Scientist: The target is a DUF1654 domain-containing protein from Pseudomonas: MLFPSLPPTDTYLALACRVQDAIRSPQAQRLHEVTISRRPCESRQDWQRLLYELGSTTDLRLVSLCDDRVRLCWYIDRS

The starting antibody Fv is: VH: EVQLVESGGGLVQPGGSLRLSCAASGFTFSSYDMSWVRQAPGKGPEWVANIDSDGSSTHYVDSVKGRFTISRDNAKNSLYLQMNSLRAEDTAVYYCARTLSDSLIFAYWGQGTLVTVSS VL: DIQMTQSPSSLSASVGDRVTVTCRASEFIYFFLNWYQQKPGKAPKVLIYAVNVLQSGVPSRFSGSGSGTDFTLTISSLQPEDFATYYCQQDDDTSATFGQGTKLEIK

Where does it sit?

Colleague: Across a helical face from Arg44 to Ser56, the strand around Ser64, and loop residues including Leu6, Arg38, Asp67 and Asp68. H: and L: mark the antibody's heavy and light chains, each numbered sequentially; unprefixed residues are the target's. Every structure and outcome here comes from computer prediction, not measurement.

Scientist: The first candidate has arginine in place of H:Ser101 and proline in place of L:Phe31. Does that improve binding, or is it a liability?

Colleague: It's a large predicted liability. H:Ser101, in CDR-H3, hydrogen-bonds to Asp67 and Asp68, while L:Phe31, in CDR-L1, lies against Pro4, Leu6, Gln48, Arg49 and Tyr52. The candidate has no reliable placement, and the substitutions can't be judged separately.

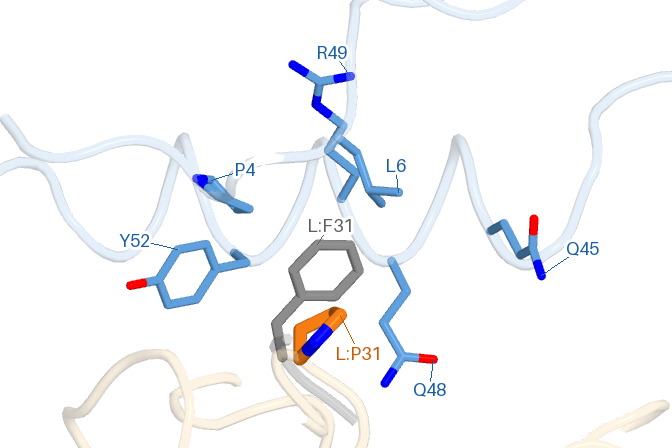
Proline in place of L:Phe31, overlaid on the earlier pose near Gln48, Arg49 and Tyr52, with the old side chain gray, the new orange and target residues blue. Dashes in these pictures mark polar contacts in a single prediction; the text goes by what most predictions agree on, which may be fewer bonds.

Scientist: With that proline plus isoleucine in place of L:Val53, does it bind more tightly than the starting design?

Colleague: No, far less tightly, by prediction. L:Val53, in CDR-L2, rests on hydrophobic Leu51 and Leu62. Again the pose is uncertain, and proline is the common factor.

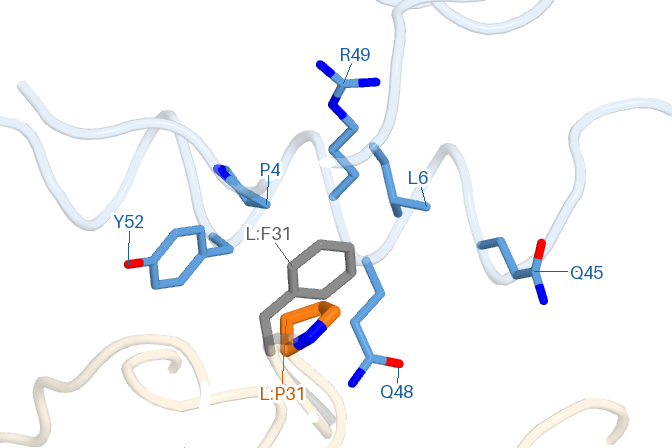
Proline in place of L:Phe31, overlaid on the earlier pose beside Leu6 and Tyr52.

Scientist: Your verdict on proline in place of L:Phe31 alone: help, hindrance or neither?

Colleague: A major predicted hindrance, so proline suffices to unsettle the complex. It removes the aromatic ring, but also restricts the backbone and lacks an amide hydrogen, which may distort the loop.

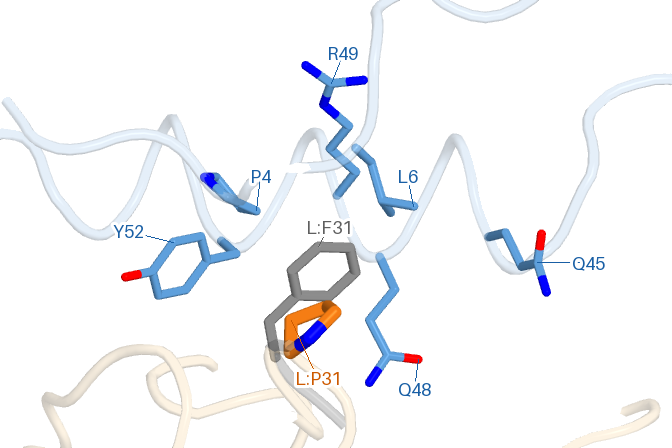
Proline in place of L:Phe31, overlaid on the earlier pose near Pro4, Gln48 and Tyr52.

Scientist: Do asparagine in place of H:Thr99 and leucine in place of L:Asn52 improve binding?

Colleague: They greatly improve predicted binding, and both carry forward. L:Asn52 hydrogen-bonds to the backbone of Tyr52 and Gly55; leucine instead nestles against Tyr52, Gly55 and Ser56, and L:Ser67 picks up Phe3. H:Asn99, like threonine, only grazes Asp67. Nonpolar packing over the helix plausibly helps, though neither substitution is isolated.

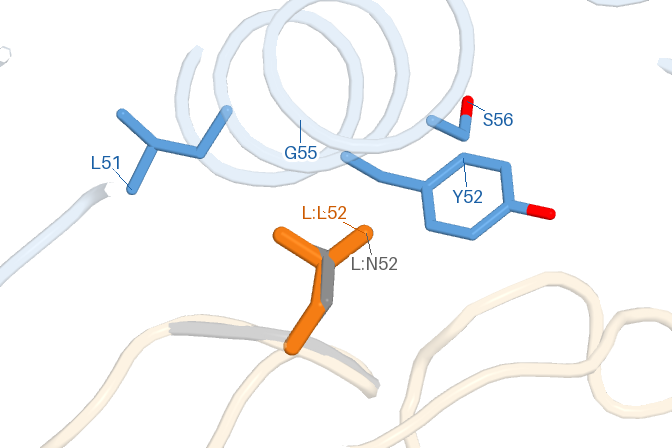
Leucine in place of L:Asn52, with Leu51, Tyr52, Gly55 and Ser56.

Scientist: With leucine in place of L:Gln55, does it bind more tightly than the best design so far?

Colleague: Yes, more tightly in the prediction, so this leucine stays too. Both side chains merely brush Val63 and Ser64 from CDR-L2, so the contacts don't explain the gain.

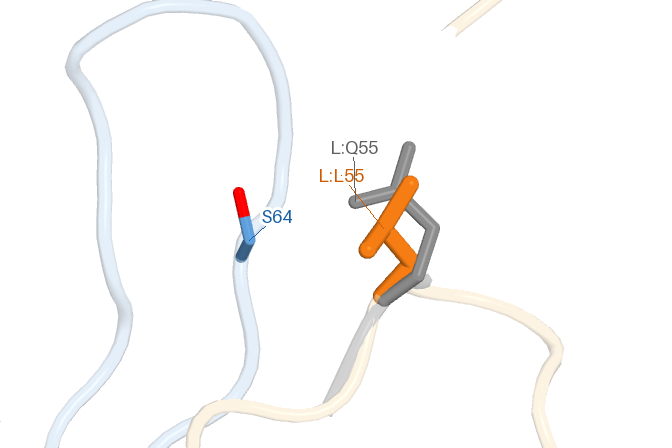
Leucine in place of L:Gln55, beside Ser64.

Scientist: How would you judge asparagine in place of L:Asp91?

Colleague: A predicted hindrance. This CDR-L3 aspartate forms a salt bridge with Arg44, whereas neutral asparagine holds no lasting contact. H:Asp102 pairs with Arg44 instead, but H:Ser103 and L:Phe32 lose touch with it. The charge at L:91 seems to matter.

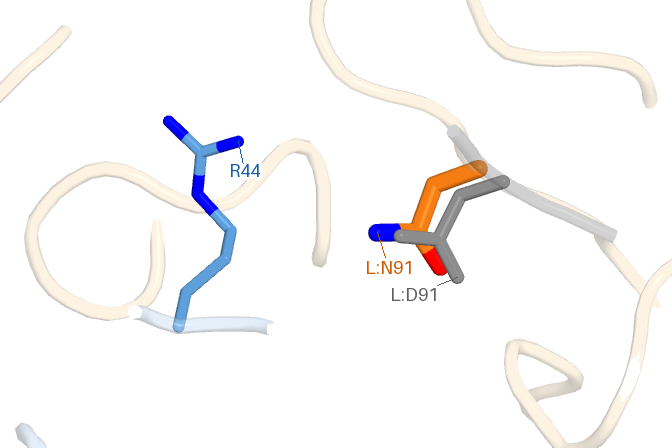
Asparagine in place of L:Asp91, near Arg44.

Scientist: Is tyrosine in place of L:Phe31 an improvement or a liability?

Colleague: Neither; it's predicted to be neutral, and phenylalanine stays. Both rings cover Gln48, Arg49 and Tyr52, so the hydroxyl apparently adds little. Elsewhere, H:Tyr32 gains a hydrogen bond to Asp67 as H:Ser101 loses one.

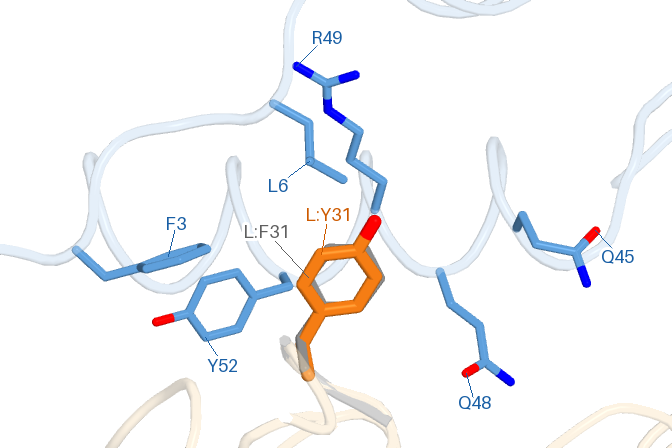
Tyrosine in place of L:Phe31, with Gln48, Arg49 and Tyr52.

Scientist: Do isoleucine in place of L:Tyr30 and glutamate in place of L:Phe32 tighten binding?

Colleague: No, modelled binding is far weaker. L:Tyr30 leans on Phe3 and Leu6, and L:Phe32 on Arg44, Gln45 and Gln48. With both rings gone, no dependable pose emerges; either substitution could be responsible.

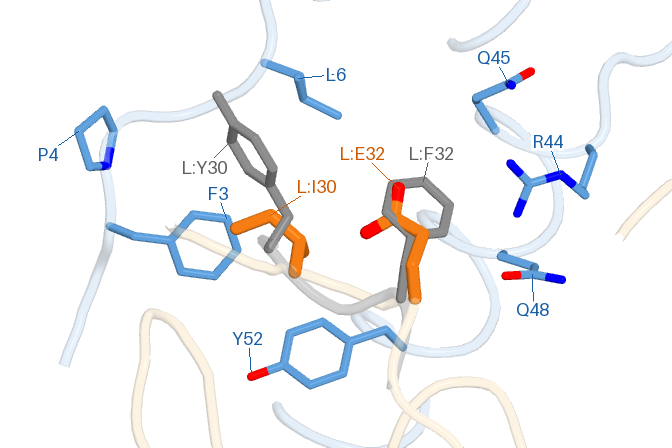
Isoleucine in place of L:Tyr30 and glutamate in place of L:Phe32, overlaid on the earlier pose near Phe3, Leu6, Arg44 and Gln48.

Scientist: Tyrosine in place of L:Val51: help, hindrance or neither?

Colleague: A severe predicted hindrance. The compact CDR-L2 valine sits against Tyr52, and the candidate finds no convincing placement. Probably a large ring can't fit so close to the helix.

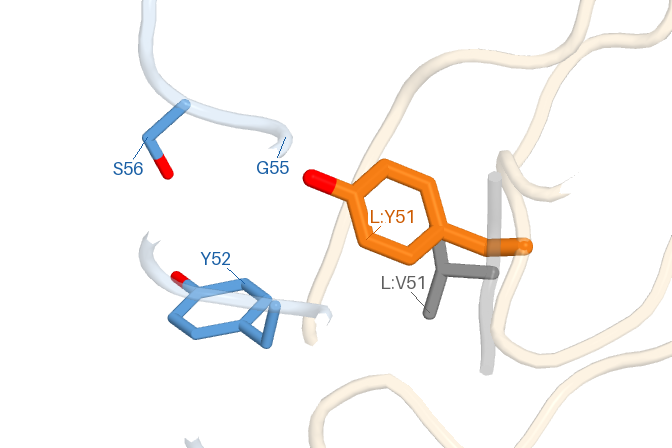
Tyrosine in place of L:Val51, with Tyr52, Gly55 and Ser56.

Scientist: Does proline in place of L:Phe31, with lysine in place of L:Phe32, improve binding?

Colleague: It's a large liability in the prediction. Proline keeps only Tyr52, and lysine scarcely reaches Gln48. L:Asp91 and L:Asp93 lose their salt bridges to Arg44, though H:Asp102 gains one. Lysine's positive charge may disturb that cluster, but proline is already damaging alone.

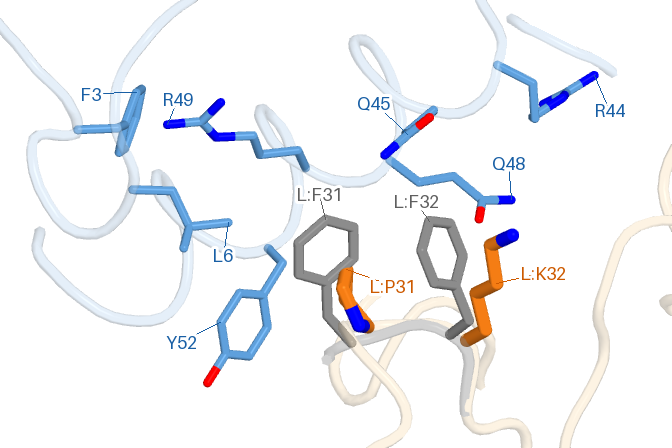
Proline in place of L:Phe31 and lysine in place of L:Phe32, with Arg44, Gln48 and Tyr52.

Scientist: With glutamate in place of L:Leu52, is binding tighter?

Colleague: No, it's expected to be much weaker, with no trustworthy pose. Leucine covers Tyr52, Gly55 and Ser56. A carboxylate there would presumably shed water without finding a positive partner.

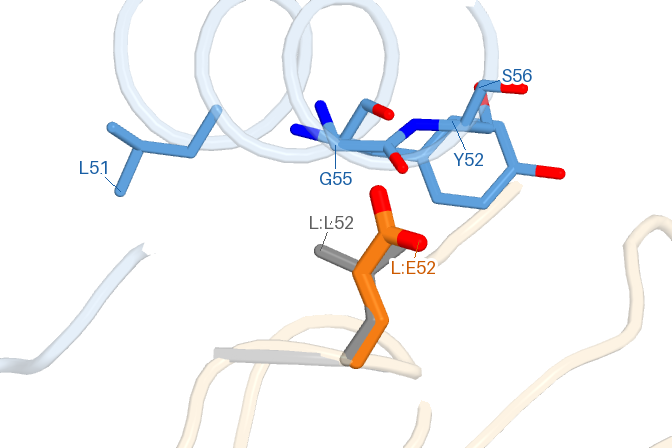
Glutamate in place of L:Leu52, overlaid on the earlier pose near Tyr52, Gly55 and Ser56.

Scientist: Your verdict on asparagine in place of L:Phe32?

Colleague: Neither help nor hindrance, by prediction, so it isn't kept. Asparagine only skims Arg44, Gln45 and Gln48, where the ring fits closely. L:Tyr30 gains contact with Arg49 and a hydrogen bond to Glu53, perhaps compensating.

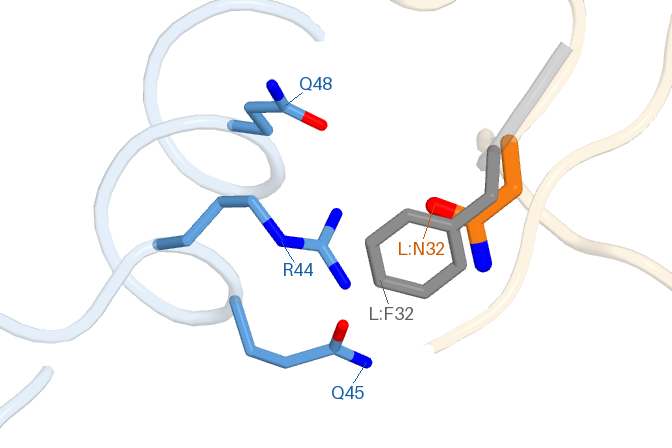
Asparagine in place of L:Phe32, with Arg44, Gln45 and Gln48.

Scientist: Are tyrosine in place of H:Asn99 and tryptophan in place of L:Phe31 an improvement or a liability?

Colleague: A large predicted liability. H:Asn99 hardly meets Asp67, while L:Phe31 lies on Gln48, Arg49 and Tyr52. The new pose is unresolved. Extra bulk might crowd CDR-H3 or the helix, but I can't say which.

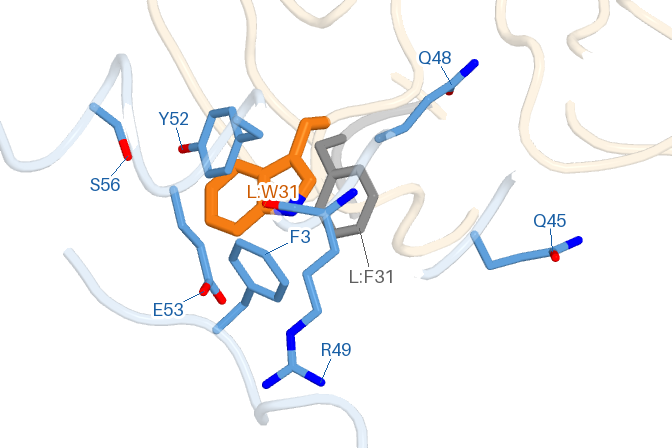
Tryptophan in place of L:Phe31, overlaid on the earlier pose near Gln48, Arg49 and Tyr52.

Scientist: Does valine in place of L:Phe31 make binding tighter?

Colleague: No, it's predicted to be about as tight, and phenylalanine remains. Valine retains only Tyr52, but H:Ser103 now hydrogen-bonds to Gln48 and L:Tyr30 reaches Arg49. The ring looks dispensable, suggesting that proline's trouble lies in its backbone.

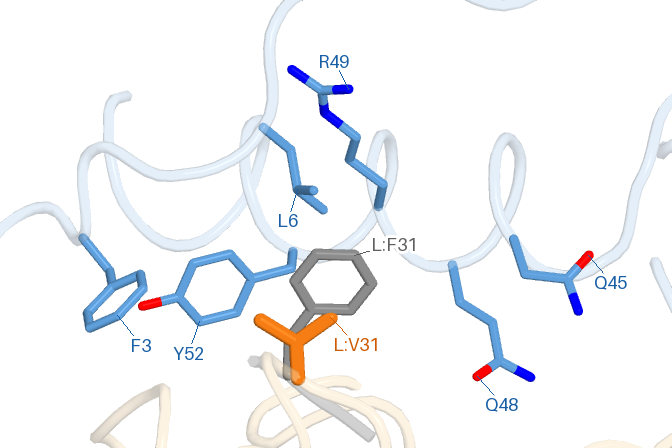
Valine in place of L:Phe31, with Gln48, Arg49 and Tyr52.

Scientist: And isoleucine in place of L:Val53 alone: help, hindrance or neither?

Colleague: A predicted hindrance. Both residues touch Leu51, Leu62 and Ser64. However, H:Asp102 comes close to the similarly charged Asp68, and H:Tyr32 gains a hydrogen bond to Asp67 while H:Ser101 loses its backbone one. The extra carbon may nudge the antibody out of position.

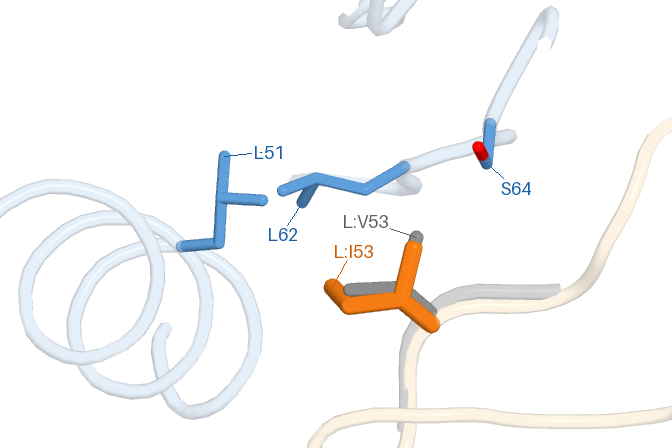
Isoleucine in place of L:Val53, with Leu51, Leu62 and Ser64.

Scientist: Which design comes out best overall?

Colleague: The one carrying H:Asn99, L:Leu52 and L:Leu55, with a confidently modelled interface and far better predicted binding than the start: VH: EVQLVESGGGLVQPGGSLRLSCAASGFTFSSYDMSWVRQAPGKGPEWVANIDSDGSSTHYVDSVKGRFTISRDNAKNSLYLQMNSLRAEDTAVYYCARNLSDSLIFAYWGQGTLVTVSS VL: DIQMTQSPSSLSASVGDRVTVTCRASEFIYFFLNWYQQKPGKAPKVLIYAVLVLLSGVPSRFSGSGSGTDFTLTISSLQPEDFATYYCQQDDDTSATFGQGTKLEIK

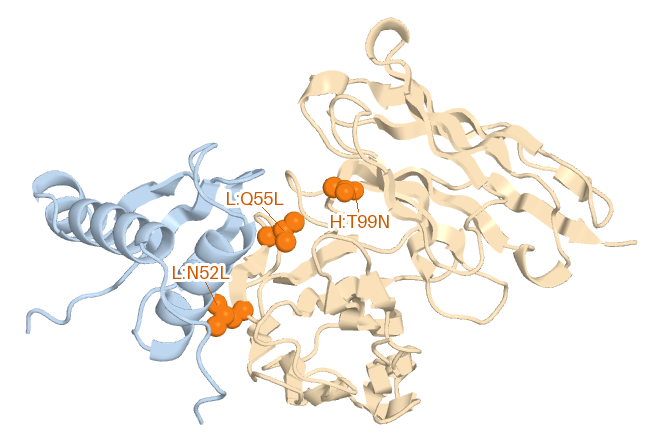
The whole final complex, target pale blue and binder pale orange, with side chains that differ from the start as orange spheres.

Scientist: So what does this target want from a binder?

Colleague: The predictions favor a closely fitted, nonpolar CDR-L2: valine at L:51 against Tyr52, leucine at L:52 over Tyr52, Gly55 and Ser56, and valine at L:53 against Leu51 and Leu62. They also prefer leucine at L:55, between L:Leu54 and L:Ser56, whose backbones hydrogen-bond to the target's strand.

Charged partners surround that patch in the model: L:Asp91 and L:Asp93 for Arg44, H:Asp102 for Arg38, and H:Arg98 for Asp67, although only L:Asp91 is probed directly. CDR-L1 is more forgiving, accepting phenylalanine, tyrosine or valine at L:31 and phenylalanine or asparagine at L:32.

The predictions argue against proline at L:31, extra bulk at L:51 or L:53, a negative charge at L:52, and removing the charge at L:91.